A helical minibinder against rubrerythrin

A helical surface that mixes hydrocarbon with charge poses a double problem: a binder must cover the nonpolar side chains while leaving the charged groups access to water or a partner. The site considered here, on rubrerythrin from Veillonella, is such a surface. No binding measurement enters this account; structures and outcomes alike are computed.

The target sequence, possibly one domain of the protein, is MNLHGIAKGKSFEKTIEMLKNAEINGANQYFTMYFLAKELGYDAIADAIYKNAAEDAAHGGIYSHLLGDGPATKEDFIKMVINFYKAEASADTILAKLADEVRHSNEEGAHKIAELIEHSIPEELDHAKRLEEAMSACGVEF

The starting binder is MVEFYKKLVKNFSDEEKLIFAYIGAFYGMMNGMSPEDILEILEEAAKIAKDPEVKKKLEEVIEIVKKNFLN

Predicted starting complex, target first:
Amino acid sequence: MNLHGIAKGKSFEKTIEMLKNAEINGANQYFTMYFLAKELGYDAIADAIYKNAAEDAAHGGIYSHLLGDGPATKEDFIKMVINFYKAEASADTILAKLADEVRHSNEEGAHKIAELIEHSIPEELDHAKRLEEAMSACGVEF
Amino acid sequence: MVEFYKKLVKNFSDEEKLIFAYIGAFYGMMNGMSPEDILEILEEAAKIAKDPEVKKKLEEVIEIVKKNFLN
């Protein structure tokens, strides 16, 4: 049974939206806790938080699928993977430009925020590398 | 969604347009937008921007998106 978008227009659509938002917002809250847990040296708690956040985000993804978000077909899925790869691979250009623009703000904390954006660049490039390797392993041309 | 963002950018300062453009160029497709939709919004922002330096930077981002996603 194709479940993509099955909740749209149904009496339970709002319930599925609420479940999606609860899971996604909860996962994000876990990640805010993860950042602090690492700073405080609570490594075991940080590890648990990270896993729980990933599982709640995945639950949210299921509900998003029922609401019609994300790819509906194999072709759309592959196209999205390639586009995500291309976006991630631009991190050292686009995110660097974003960080520079933030840094030139007169706002208190601008330099620190720009630094946080810049620190994410290697991870975004690693995301691109991981997607590239996965696509190659599956025989996806890109 | 494109029309919503085109309306939204009209209310941005030129600096805000540029920040929004960089976020959109990197995260837009991860948030469900097509490259074509992203470009339409960015081109509107570049069209209405008043500061020539901001306009130039917006045009540079537009070219990066075209090169990366439509080539």

The binder lays its second helix along the target from Asn83 to Glu101, supported by its fourth helix. Every substitution is in the binder, and every residue numbered 83 or higher is the target's. Each variant is built on, and compared with, the best design so far, the incumbent.

The first variant is Glu15→Asp/Tyr27→His/Phe69→Leu. Glu15 lies near the like charge of target Glu101, Tyr27 touches Leu95, and Phe69 rests on Lys86 and Ala87. It is predicted to bind far worse, with no reliable placement on the target. Aspartate retains the repulsive charge while two large rings are replaced, plausibly costing nonpolar contact.

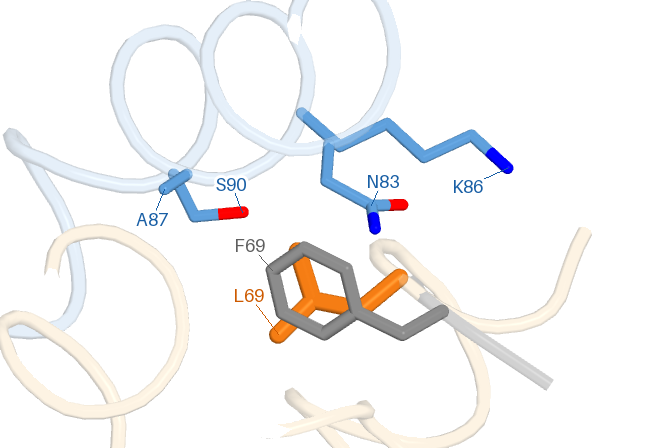
Phe69→Leu near Lys86 and Ala87, with the old side chain gray, the new one orange and target residues blue. Throughout, dashed lines are the polar contacts of just the one model drawn; only those that persist from model to model count as bonds in the text.

Phe26→Leu/Met30→Trp alters a ring that reaches target Ala87, Glu88, Ser90, Ala91, Leu95 and Glu124, and a methionine lying on Phe84 and Glu88. The pair is computed to be strongly unfavorable. No dependable complex emerges; leucine may underfill the space beside the alanines, or tryptophan may crowd its neighbors.

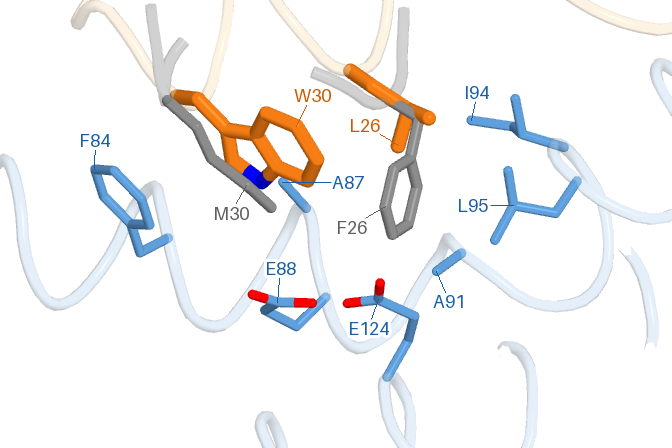
Phe26→Leu/Met30→Trp near target Phe84, Ala87 and Ala91.

In Leu18→Met/Ile19→Ser/Ala25→Lys, the original residues contact target Glu101, Leu98 and Glu101, and Ile94, respectively. This variant ranks far worse, and its position is uncertain. Serine and lysine probably make poor partners for the hydrocarbon of Leu98 and Ile94.

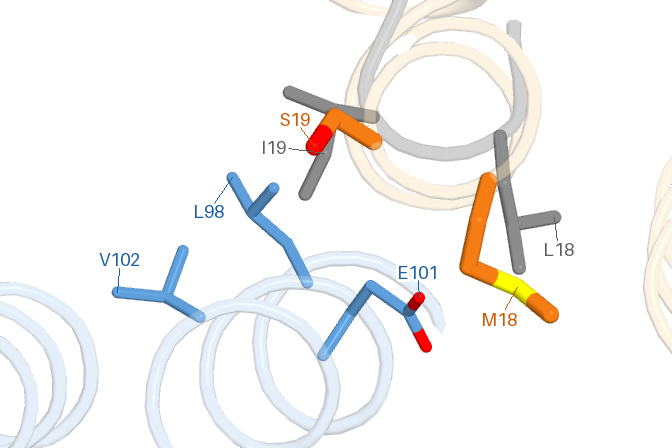
Ile19→Ser/Leu18→Met, laid onto the incumbent's pose, near target Leu98 and Glu101.

Ile19→Phe/Tyr22→Gln/Phe69→Asp changes the same isoleucine, the tyrosine covering target Ile94, Lys97 and Leu98, and the ring on Lys86 and Ala87. Together they are expected to hurt greatly. No convincing pose remains to interpret, though two aromatic contacts have been traded for polar groups.

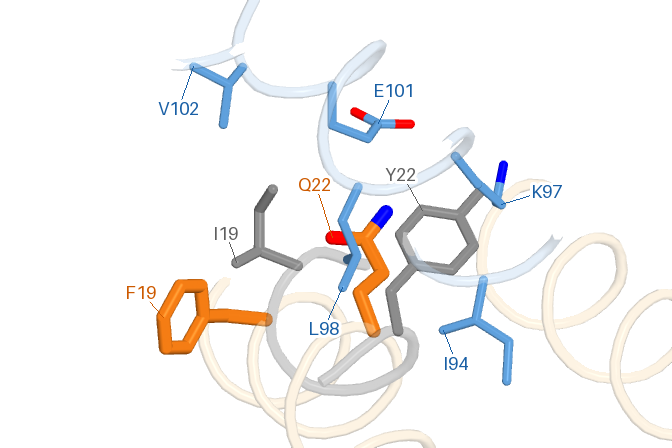
Tyr22→Gln/Ile19→Phe near target Ile94, Leu98 and Glu101.

Leu18→His/Tyr22→Glu replaces the leucine against target Glu101 and the tyrosine over Ile94, Lys97 and Leu98. Predicted binding diminishes sharply, and the binder finds no well-defined seat. Any attraction to Lys97 may fail to repay the cost of a carboxylate over nonpolar residues.

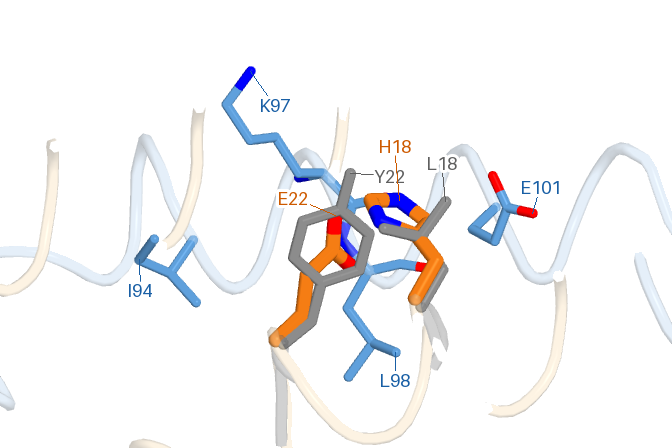
Tyr22→Glu/Leu18→His, laid onto the incumbent's pose, near target Ile94, Lys97 and Glu101.

Ile23→Val/Phe69→Ala shortens the side chains touching target Leu98 and the Lys86–Ala87 pair. It ranks worse, again without a trustworthy pose. Losing a whole ring seems a likelier cause than losing one carbon.

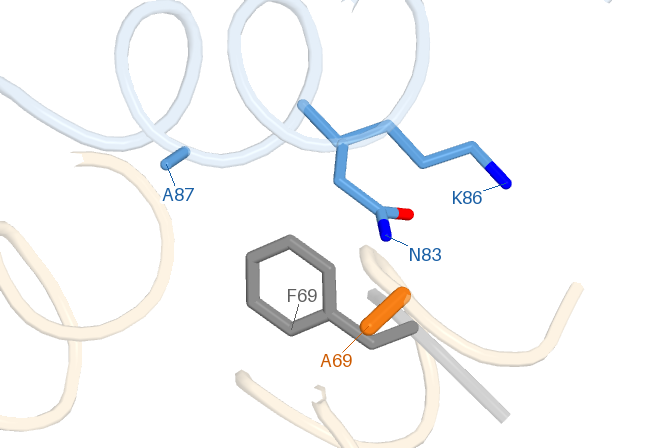
Phe69→Ala near target Asn83, Lys86 and Ala87.

Glu15→Phe/Phe69→Tyr concerns the acid near target Glu101 and, again, the ring on Lys86 and Ala87. The variant is predicted to bind better and becomes the incumbent. Phe15 lies against Glu101 and Ser105, while Tyr69 keeps the ring's contacts and adds a backbone hydrogen bond with Lys86. Binder Tyr22 now reaches Glu101, Ile64 reaches Lys97, and Glu60 forms a salt bridge with Lys97. Exchanging repulsion for packing is a plausible explanation, although either substitution may contribute.

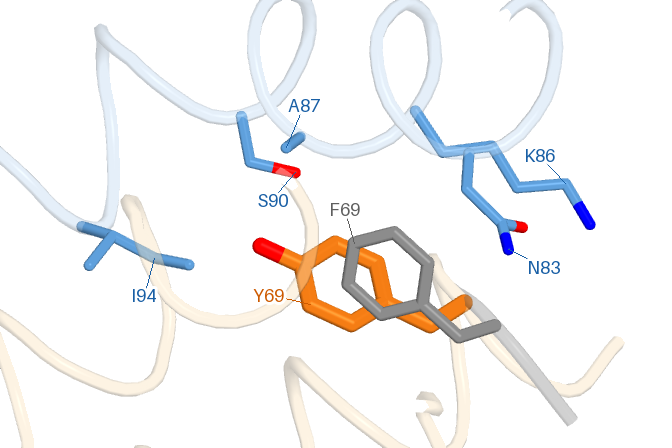
Phe69→Tyr near target Lys86 and Ala87.

Next comes Ile19→Leu/Met29→Val/Asn68→Met. Ile19 touches target Leu98 and Glu101, Met29 touches Asn83 and Ala87, and Asn68 hydrogen-bonds to Ser90. The combination is computed to be favorable and is carried forward. Leu19 contacts only Leu98, Val29 meets Asn83 and Phe84, and Met68 lies across Ser90 and Ile94 with a backbone hydrogen bond to Lys86. Tyr69 loses its own hydrogen bond and exchanges Ala87 for Asn83, while Glu60 loses its salt bridge. Added nonpolar coverage of Phe84 and Ile94 may outweigh these losses.

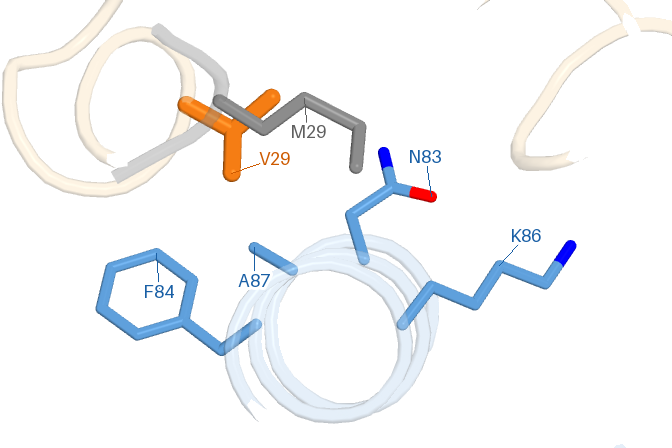
Met29→Val near target Asn83, Phe84 and Ala87.

Tyr22→His/Tyr69→Phe alters one ring spanning target Ile94, Lys97, Leu98 and Glu101, and another on Asn83 and Lys86. This pair is expected to hurt. His22 reaches only Lys97 and Leu98, and Met68 also leaves Ile94, whereas Phe69 keeps its partners and adds Ala87. The Glu60 salt bridge returns, but apparently cannot offset the thinner coverage of Ile94.

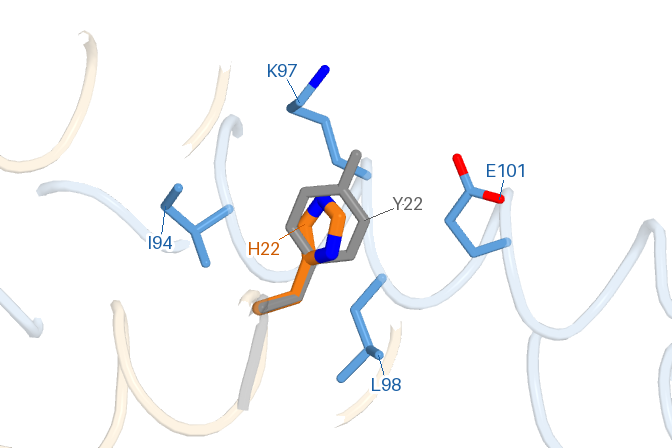
Tyr22→His near target Ile94, Lys97 and Leu98.

In Met30→His/Met33→Leu, the first methionine contacts target Phe84, Ala87 and Glu88, while the second, in a loop, has no persistent partner. Predicted binding is essentially unchanged, so the incumbent stands. His30 keeps Phe84 and hydrogen-bonds to Glu88, and binder Pro35 meets Asn83, perhaps balancing the lost contacts of position 30 with Ala87 and Met68 with Ile94.

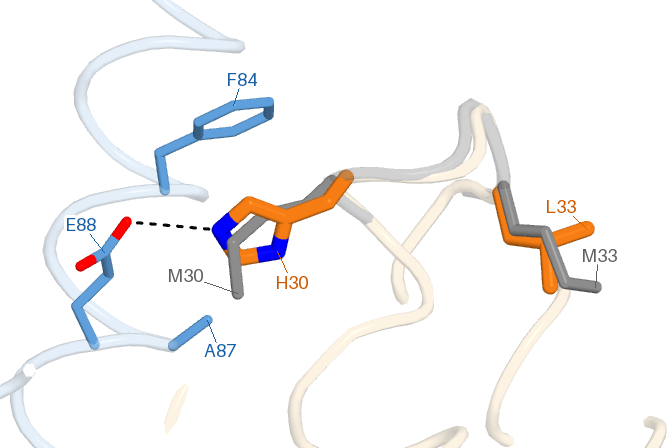
Met30→His/Met33→Leu near target Phe84, Ala87 and Glu88.

Phe26→Met/Lys57→Gly removes the ring set among target Ala87, Glu88, Ser90, Ala91, Ile94, Leu95 and Glu124, together with a lysine salt-bridged to Glu101. The variant is predicted to bind much worse. Met26 misses Glu88 and Ser90, Gly57 touches nothing steadily, and binder Ile23, Ala25 and Met68 lose nonpolar contacts. The interface appears to loosen broadly, and glycine may also destabilize the fourth helix.

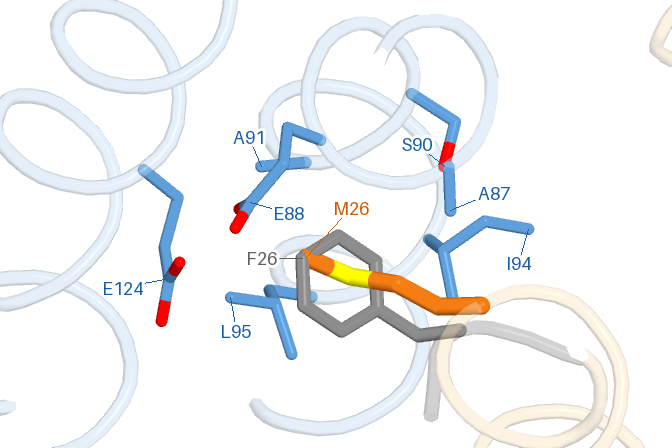
Phe26→Met near target Ala87, Ala91 and Leu95.

Ile23→Val/Leu70→Phe pairs a residue touching target Leu98 with one lacking steady target contact. It is predicted to boost binding and becomes the incumbent. Val23 still touches Leu98 and Phe70 remains without a partner, so the contacts do not explain the gain. Valine's tolerance here does point to Phe69→Ala as the earlier liability.

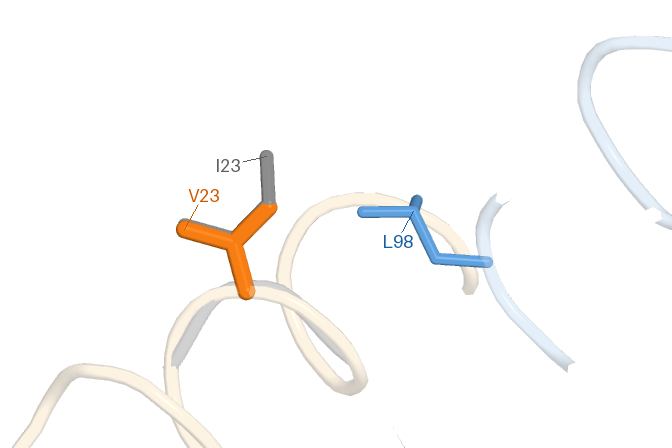
Ile23→Val near target Leu98.

Tyr22→Asp/Ala25→Gly/Phe26→Trp changes the tyrosine spanning target Ile94 to Glu101, the alanine on Ile94, and the phenylalanine beside Ala87 and Ala91. The result ranks far worse and has no credible docked arrangement. Charge over hydrocarbon, a more flexible helix and an oversized ring could each be responsible.

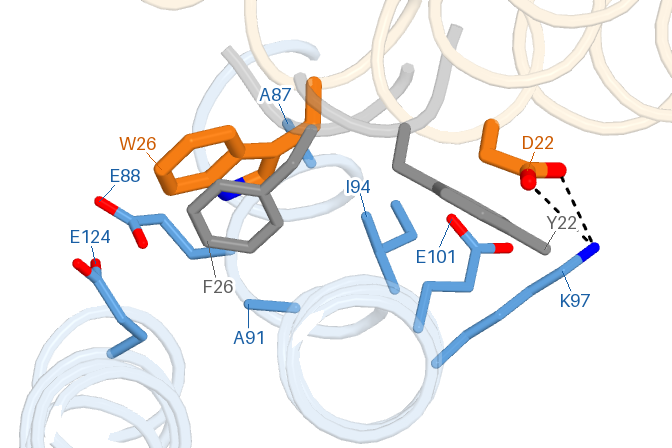
Phe26→Trp/Tyr22→Asp near target Ala87, Ala91 and Ile94.

With Leu18→Glu/Leu19→Ile, the leucines replaced lie on target Glu101 and Leu98, respectively. The pair is computed to be highly unfavorable. Glu18 brings its charge close to Glu101, while Ile19 touches both Leu98 and Glu101. Despite small gains elsewhere, Phe15 leaves Ser105 and Lys57 stops packing against Glu101. Repulsion is the likelier cause, since earlier incumbents accommodate Ile19.

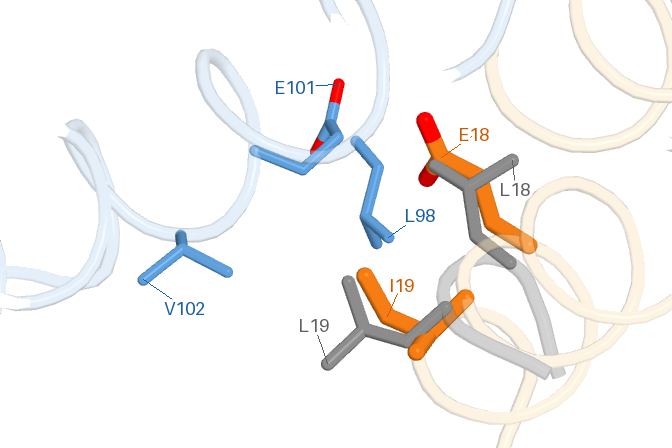
Leu19→Ile/Leu18→Glu near target Leu98 and Glu101.

Asn11→Ser/Gly24→Val/Glu43→Gln involves three residues with no lasting target contact. The variant ranks about the same and is not retained. The new side chains likewise stay clear of the target, and binder Val23 and Met30 lose contact with Leu98 and Ala87 at little apparent cost.

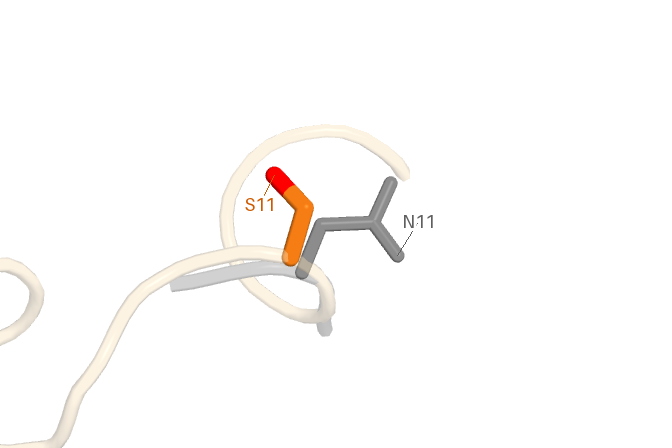
Asn11→Ser, with no target residue close enough to be drawn.

Tyr22→Glu/Met30→Val/Met68→Leu replaces the ring over target Ile94, Lys97, Leu98 and Glu101, the methionine on Phe84, Ala87 and Glu88, and the methionine at Lys86, Ser90 and Ile94. It is expected to hurt severely, and no pose is secure. An acid at position 22 is again suspect, though the shorter branched residues may also lack reach.

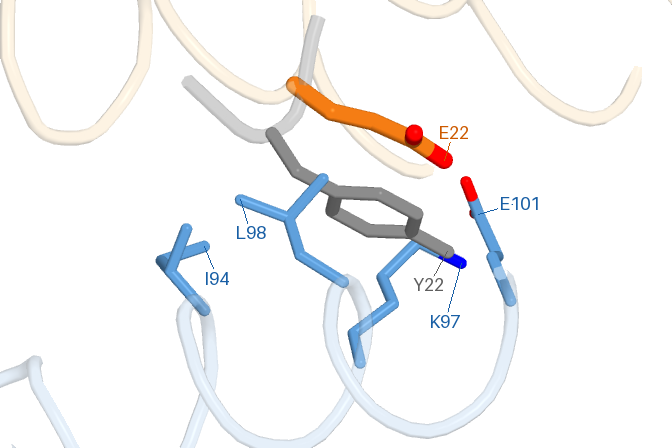
Tyr22→Glu near target Ile94, Lys97 and Leu98.

The best design overall carries Glu15→Phe/Ile19→Leu/Ile23→Val/Met29→Val/Asn68→Met/Phe69→Tyr/Leu70→Phe. It is predicted to bind far better than the starting binder, with a confidently modelled interface.

Its sequence is MVEFYKKLVKNFSDFEKLLFAYVGAFYGVMNGMSPEDILEILEEAAKIAKDPEVKKKLEEVIEIVKKMYFN

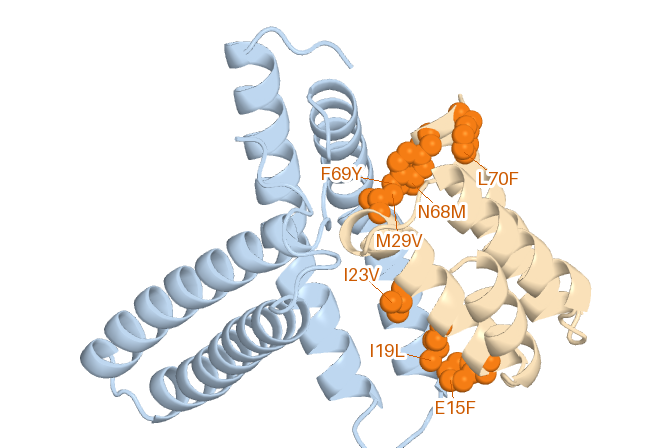
The final complex, with the target pale blue, the binder pale orange and side chains that differ from the start as orange spheres.

The predictions favor continuous, largely nonpolar coverage of this target, though no substitution is tested alone. Binder Phe26 beside target Ala87, Ala91 and Leu95, and Tyr22 over Ile94 and Leu98, appear to carry the interface, since every variant replacing either ranks worse. Around them, the favored side chains are aliphatic at positions 19 and 23 against Leu98, with alanine at 25 and methionine at 68 against Ile94. Toward Asn83, Phe84 and Lys86, the preferred arrangement has valine at 29, an aromatic ring at 69, and methionine at 30, where histidine appears tolerated. Target Glu101 is best met by uncharged packing from positions 15 and 18 and a salt bridge from Lys57. The predictions argue against acids near Glu101, polar replacements over Ile94 and Leu98, resizing Phe26, and glycine in place of helical contact residues.